Interviewer: What is the target?

Designer: Prp, a ribosomal processing cysteine protease from Eubacteriales. The site spans two helices and the edge of a sheet, mixing hydrophobic and polar side chains. Every structure and outcome here is computed, with nothing measured.

Interviewer: The target sequence is MIRVTIMQDSLGEPVGFVTEGHAEYAEAGRDIICAAVSVLVLNAVNSVEQFTEDGFQAEQEQESGKIRFHFTEEPSVSGRLLIRSMILGLEQIQEEYGTDYLRLQFEEV

The starting binder, a 90-residue minibinder, is GGGSLGALILLLALAAAAAADGDEELAEEFLDLVEEFLDNDDDDDDEDEIEEPLAKLAAEYAAVQRPRFDEITRRNLERRRRRRRRRRRG

Structure prediction before any mutation:
Amino acid sequence: MIRVTIMQDSLGEPVGFVTEGHAEYAEAGRDIICAAVSVLVLNAVNSVEQFTEDGFQAEQEQESGKIRFHFTEEPSVSGRLLIRSMILGLEQIQEEYGTDYLRLQFEEV
Amino acid sequence: GGGSLGALILLLALAAAAAADGDEELAEEFLDLVEEFLDNDDDDDDEDEIEEPLAKLAAEYAAVQRPRFDEITRRNLERRRRRRRRRRRG
């Protein structure tokens, strides 16, 4: 199972996320859920860096593959939209394949 | 339902992202899978076996995006270390 924790502010806007785990839907290298989540997450972080001036931190743990991302300042409209676009794609994968493989959780910070 | 539509949307998004990245061959492979997905829907009661080719192409695209992501994370760490050393106030 992949778990994605979305951190939200008091207005419900995303300010960060953490991804961890593996879907175990198929073998590594053949797992559509793992691959799709990776594309969505990497594209979101790369897009925030390329298309906005928002301050953020992004890191990945070498052994676990866990990814952490958070804005370090109030995010722009564009930065929020890019992260919401990622969340939309992840929700669609969760709906298509079920929560046994991908589970989104939302936490207020 | 909406399940088959989700896979098609993902395929199209991946094709568009690969094309924007300048990898026309990868974009064409994703579009070939779209065509296969659409053709297989009606004909032979075949299970949709597009998932394995899709998984392989998506993994390849994630690998294309990885170097930029790694550079971002590396740069964030270096920038944070330099700021702490240079911005000490006393």

Substitutions are always in the binder, and each step is compared with the best design so far. What does A7L+L14F+E47V do?

Designer: The start has no reliable placement, so there are no old contacts to describe. Predicted affinity rises sharply, and all three are kept. The new F14 lies against target A36, V39 and L40, L7 grazes target Y97, and V47 finds no lasting partner. An aromatic ring plausibly suits that hydrophobic patch, though the credit is shared.

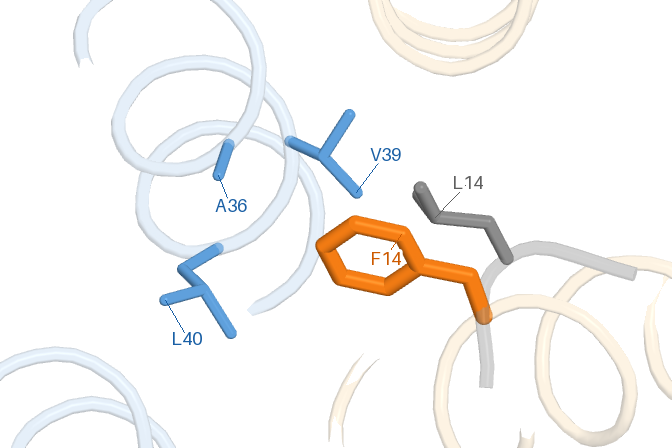
L14F beside target A36, V39 and L40, with the old side chain gray, the new one orange and target residues blue. In every panel, a dashed line is a polar contact in that particular model; the text goes by what most predictions agree on, which may be fewer bonds.

Interviewer: And I9L+N76L?

Designer: I9 brushes target Q92, while N76 meets target Q57 and hydrogen-bonds to the backbone of target A58. Predicted affinity rises, so both carry forward. L9 settles against Q92, and L76 covers target F56, Q57 and A58. Binder R80 gains a hydrogen bond to Q57, while binder I72 loses target V45. Better nonpolar packing may outweigh the lost backbone bond.

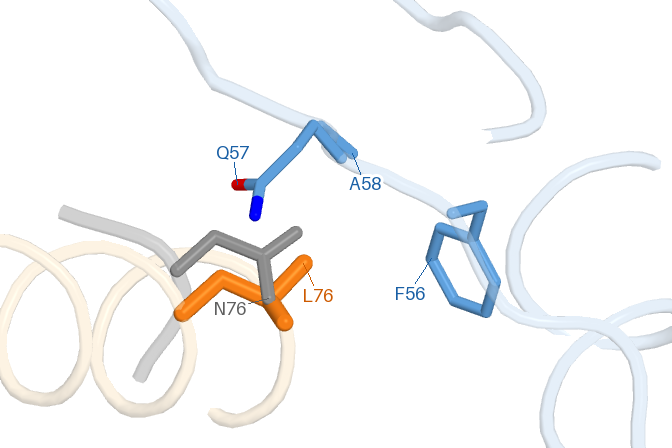
N76L with target F56, Q57 and A58.

Interviewer: What about G3S+A55L?

Designer: G3 skims target E96, and A55 rests on target R30 and I32. This pair is dropped after a large fall in predicted affinity. S3 gains a backbone hydrogen bond to E96 and L55 keeps alanine's partners, but binder E51 loses target Y25 and binder A58 loses target A35. The bulkier leucine may push its helix away.

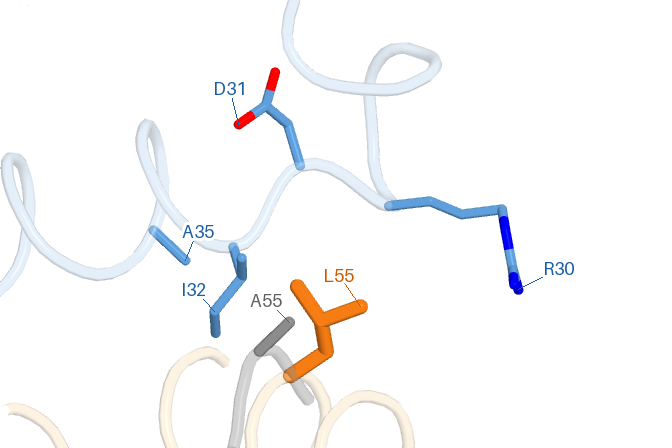
A55L with target R30, D31, I32 and A35.

Interviewer: How does G3F+S4A+E51V fare?

Designer: G3 and S4 lightly touch target E96, while E51 nestles against target Y25 and Y97 and hydrogen-bonds to both. Predicted affinity falls steeply. F3 reaches Y97, A4 has no stable contact, V51 meets only target I32, and binder F14 loses target L40. Valine cannot accept hydrogen bonds from tyrosine hydroxyls, a likely cost.

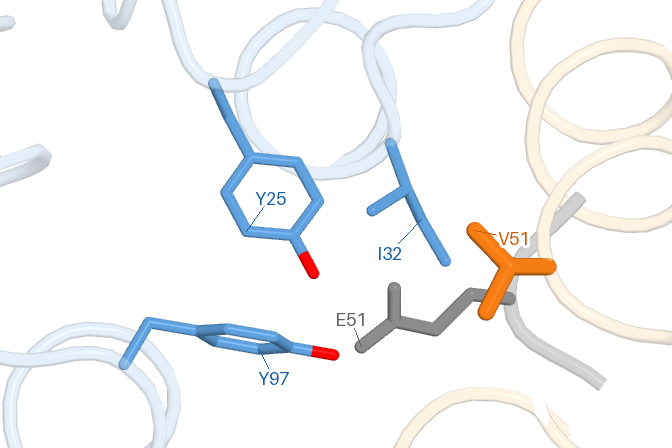
E51V with target Y25, I32 and Y97.

Interviewer: And G3H+F14M+E51T?

Designer: G3 is near target E96, F14 covers the hydrophobic patch, and E51 holds the target's tyrosines. Again, predicted affinity falls far. H3 makes no lasting contact, M14 just grazes target A35 and A36, and T51 meets only target I32. Binder R68 and D70 gain contacts, but R80 loses its bond to target Q57. Threonine is polar, yet probably too short to replace glutamate.

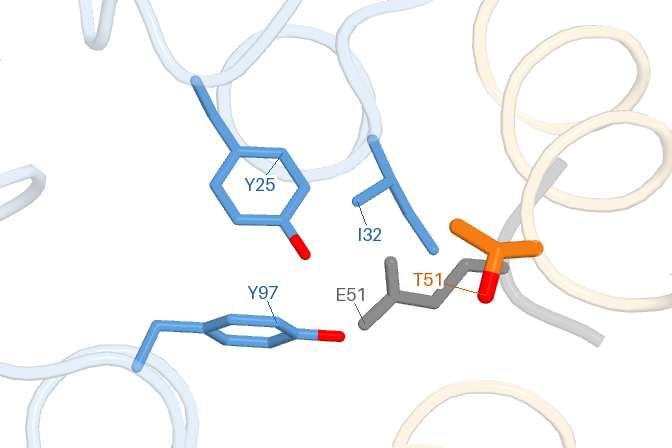
E51T with target Y25, I32 and Y97.

Interviewer: What happens with A62M+T73Y?

Designer: A62 sits against target S38, and T73 against target A58 and E59. Predicted affinity falls heavily, and the binder no longer has a dependable placement. Both replacements are larger, so crowding is plausible.

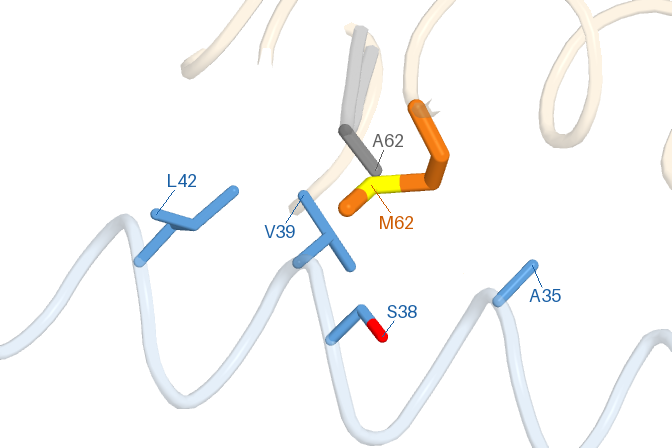
A62M with target A35, S38, V39 and L42.

Interviewer: Next is R68E+F69H+L76M.

Designer: R68 touches target N46 and hydrogen-bonds to target Q50. F69 sits among target L42, V45, Q60 and I67, its backbone bonded to N46, and L76 covers the sheet edge. The fall in predicted affinity is large, leaving no trustworthy pose. Histidine may be too polar for that pocket, and glutamate puts negative charge near target E49.

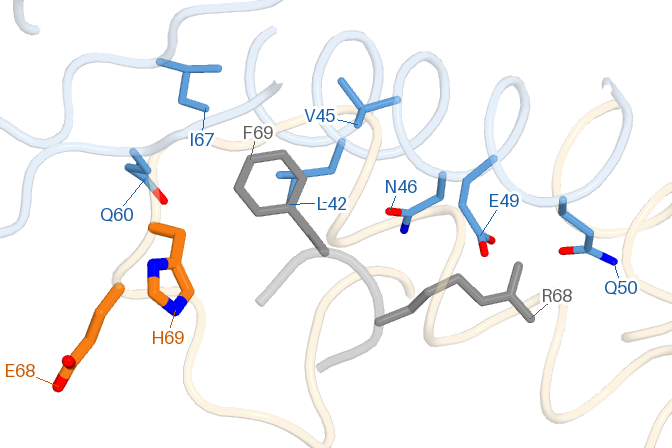
F69H and R68E laid onto the earlier pose, near target L42, V45, E49, Q50 and I67.

Interviewer: What of G3T+A62W+F69L?

Designer: G3 brushes target E96, A62 meets target S38, and F69 occupies its pocket. Predicted affinity falls sharply, with the placement uncertain. Tryptophan may not fit where alanine does, and leucine may underfill the ring's space, but their effects cannot be separated.

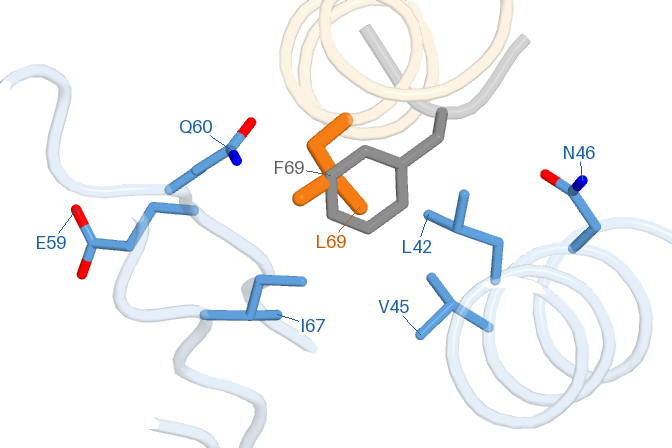
F69L with target L42, V45, Q60 and I67.

Interviewer: And L7G+A58S+R68M?

Designer: L7 grazes target E96 and Y97, binder A58 rests on target A35, and R68 engages target N46 and Q50. No convincing pose survives, and predicted affinity falls a long way. Glycine could loosen the first helix, serine adds polarity at a nonpolar contact, and methionine lacks arginine's hydrogen-bond donors.

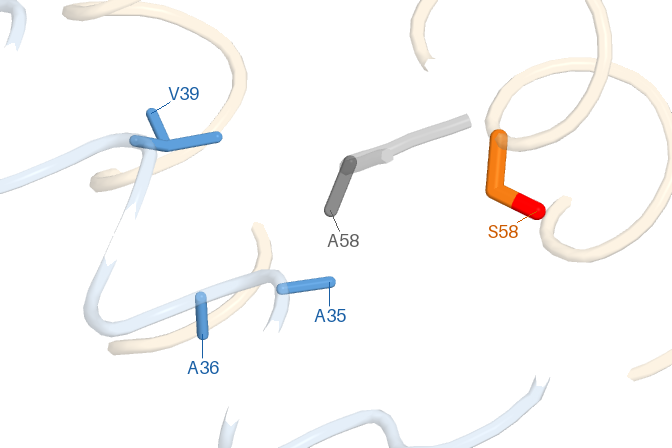
A58S laid onto the earlier pose, near target A35, A36 and V39.

Interviewer: How about Q65G+F69Y+R80K?

Designer: Q65 touches target L42 and N43, hydrogen-bonding to N43 and, through its backbone, to N46. F69 fills the pocket, and R80 bonds to target Q57 and forms a salt bridge with target E59. Predicted affinity falls greatly, and the pose becomes unreliable. Glycine removes a bonding side chain, while tyrosine's hydroxyl may be awkward to bury.

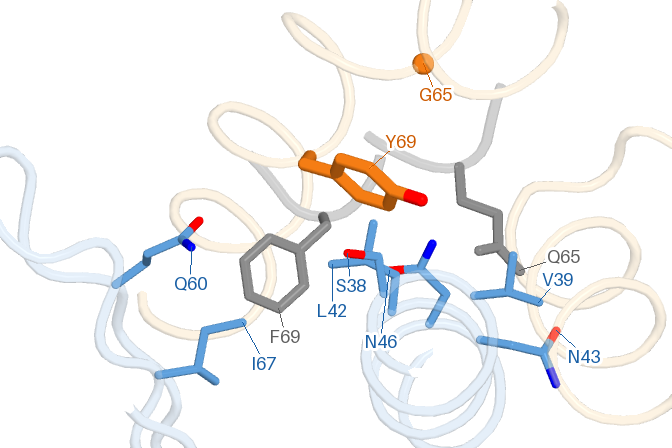
F69Y and Q65G laid onto the earlier pose, near target L42, N43, N46 and I67.

Interviewer: What does D39A+L54F+K56D do?

Designer: Of these, only L54 has a steady target partner, I32. Predicted affinity rises, making this the best design so far. F54 stays on I32, A39 and D56 remain uninvolved, and binder E51 loses its packing against target Y25. The ring may cover I32 better, but the contacts don't clearly explain the gain.

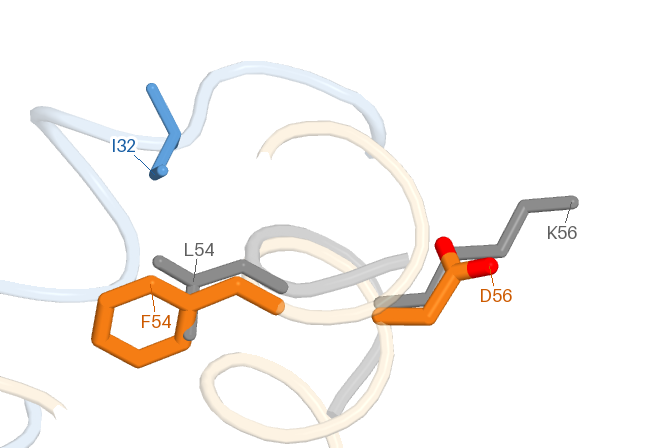
L54F and K56D, with target I32.

Interviewer: Then G3R+A19T?

Designer: Neither old residue now has a lasting target contact. Predicted affinity is essentially unchanged, and the pair is not kept. The replacements also stay clear, which probably explains the tolerance. Binder E51 regains its packing against target Y25, while binder Q65 loses its bond to target N43.

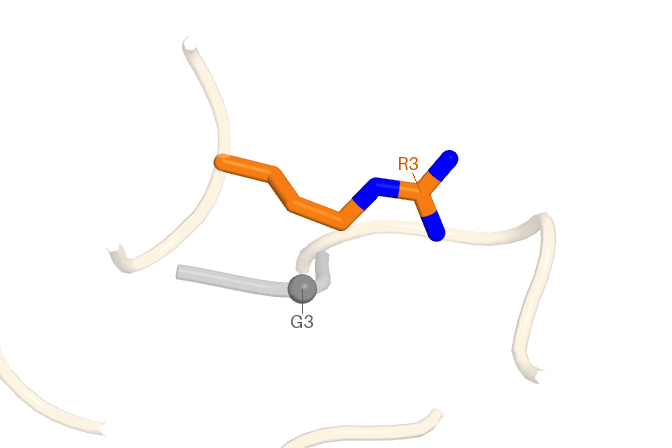
G3R with the old binder laid onto the new pose and no target residue close enough to draw.

Interviewer: And L5R+R66Q+T73L?

Designer: L5 has no regular partner, R66 lies along target L42 and hydrogen-bonds to target Q60, and T73 meets target A58 and E59. A steep fall in predicted affinity follows. R5 brushes target E96 and L73 keeps threonine's partners, but Q66 only skims L42 and Q60. Losing arginine's reach or charge may matter.

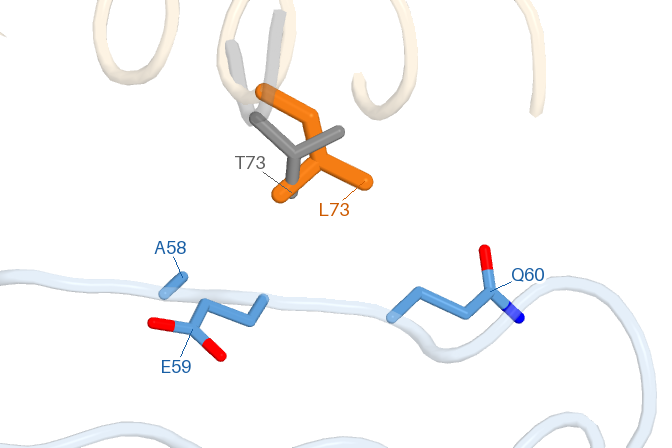
T73L with target A58, E59 and Q60.

Interviewer: What about L5R+A17V+R66Q?

Designer: L5 is free of the target, A17 grazes target N43, and R66 holds target L42 and Q60. Predicted affinity falls markedly. R5 stays free, V17 presses against N43, and Q66 retains both partners, hydrogen bond included. These contacts leave the loss unexplained.

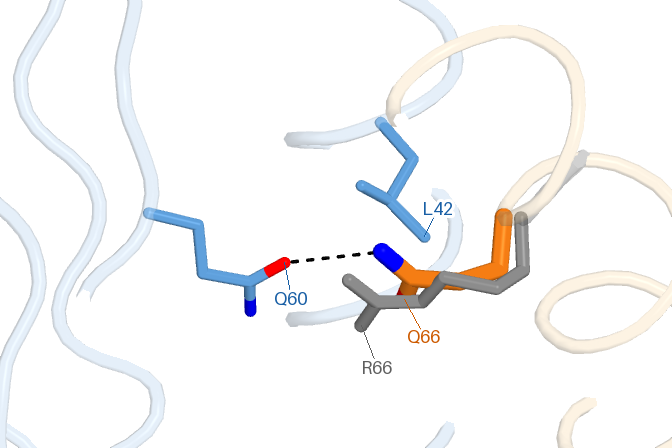
R66Q with target L42 and Q60.

Interviewer: And A20S+A62V+R66Q?

Designer: A20 has no stable contact, A62 now lightly touches target S38, V39 and L42, and R66 is as before. Here too, predicted affinity falls far. S20 stays clear, Q66 keeps its partners, and V62 presses on all three neighbours. Binder Q65 trades target N43 for a bond to N46, and binder F69 loses its backbone bond to N46. Valine may wedge the surfaces apart, though R66Q is also suspect, having never appeared alone.

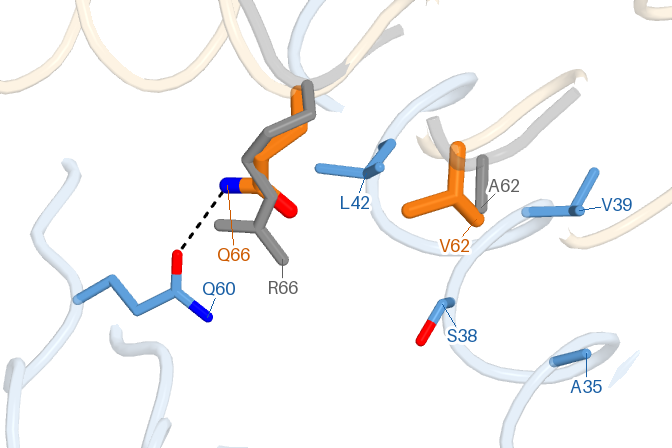
A62V and R66Q with target S38, V39, L42 and Q60.

Interviewer: How does F14W+T73K turn out?

Designer: F14 covers target A36, V39 and L40, and T73 meets target A58 and E59. Predicted affinity falls sharply, with no credible pose. Tryptophan may be oversized for the patch, and lysine, like the other replacements at 73, is larger than threonine.

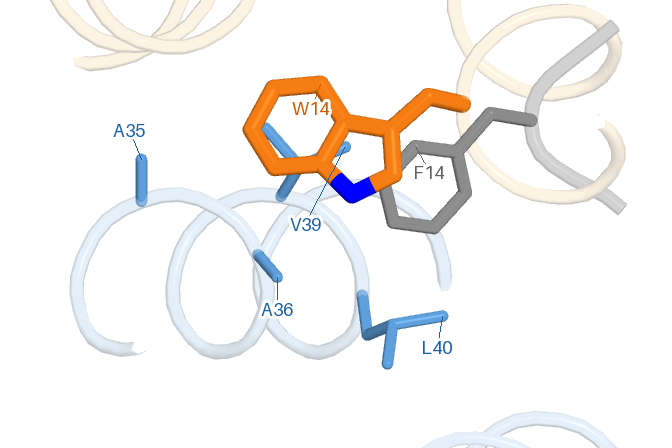
F14W with target A35, A36, V39 and L40.

Interviewer: What about A17S+Y61W+I72R?

Designer: A17 brushes target N43, Y61 leans on target V39, and I72 lies against target N46, E49 and F56. The result is a large fall in predicted affinity and an unresolved placement. Arginine may be hard to bury beside F56, or tryptophan too bulky.

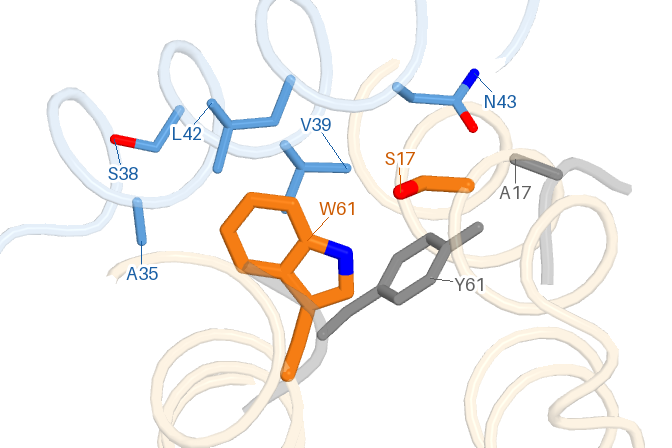
Y61W and A17S laid onto the earlier pose, near target S38, V39, L42 and N43.

Interviewer: And Y61L+I72V+R80N?

Designer: Y61 and I72 have those same partners, and R80 engages target Q57 and E59. Predicted affinity holds about level, so the best design so far stays. L61 still meets target V39, V72 keeps target E49 and F56 but not N46, and N80 bonds to Q57 without the salt bridge. Smaller side chains seem acceptable when they preserve these contacts.

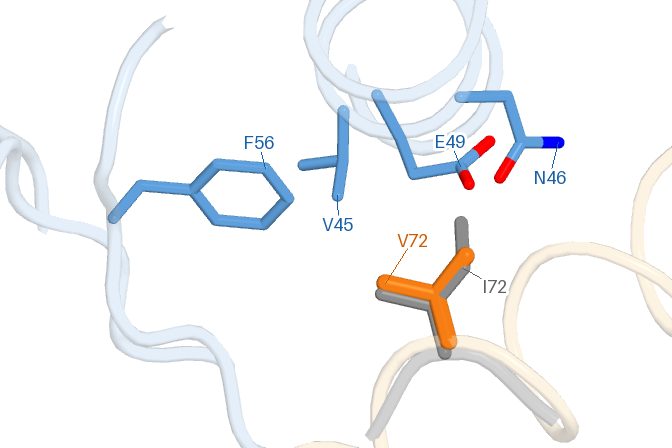
I72V with target V45, N46, E49 and F56.

Interviewer: What does A17V+I72V+R83H do?

Designer: A17 grazes target N43, I72 meets target N46, E49 and F56, and R83 has no steady partner. Predicted affinity falls steeply. V17 presses on N43, V72 again loses N46, H83 stays clear, and binder Q65 gains a bond to N43's backbone. Since I72V is tolerated in the previous step and A17V accompanies an earlier fall, valine at 17 is the likelier cause.

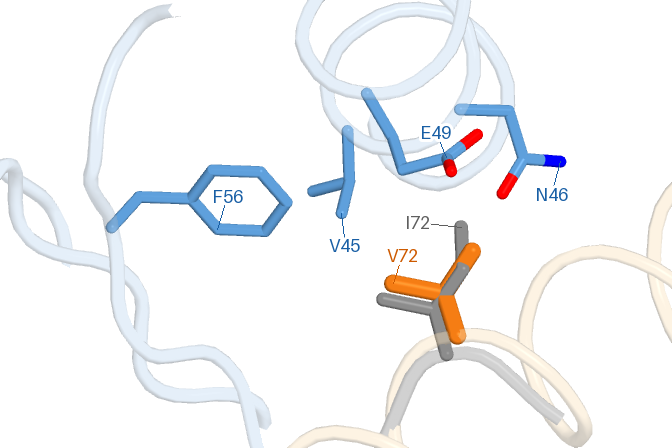
I72V with target V45, N46, E49 and F56.

Interviewer: Which design is best overall?

Designer: The one carrying A7L+L14F+E47V, I9L+N76L and D39A+L54F+K56D. Its predicted affinity is far above the start's, and its modelled interface is confident. Its sequence is GGGSLGLLLLLLAFAAAAAADGDEELAEEFLDLVEEFLANDDDDDDVDEIEEPFADLAAEYAAVQRPRFDEITRRLLERRRRRRRRRRRG

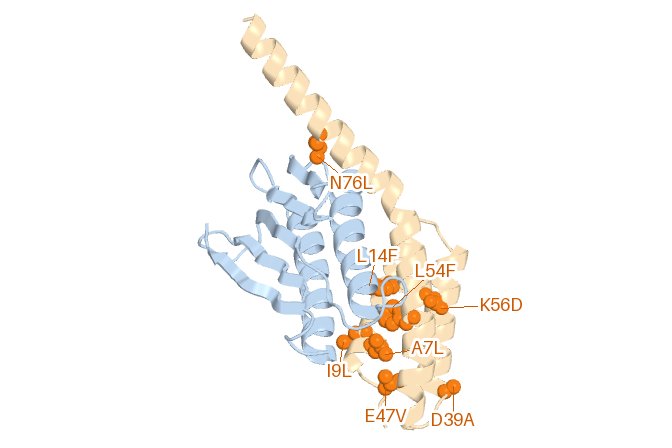
The final complex, with the target pale blue, the binder pale orange and side chains that differ from the start as orange spheres.

Interviewer: So what does this target want from a binder?

Designer: The predictions favor a hydrophobic core: binder F14 on target A36, V39 and L40, F69 among target L42, V45 and I67, and L76 at the sheet edge. Binder L9 and L10 cover the target helix around Q92, F54 covers target I32, and positions 61 and 72 accept smaller nonpolar side chains.

Around that core they favor long polar residues: binder E51 for target Y25 and Y97, Q65 for target N43, and R66 for target Q60. Binder E52, R75 and R80 form salt bridges with target R30, E49 and E59 respectively, though the last appears dispensable.

They also favor keeping alanine at binder 17, 55, 58 and 62, and threonine at 73. Avoid adding bulk there, shortening E51 or replacing the phenylalanines at 14 and 69, bearing in mind that every warning comes from combined substitutions.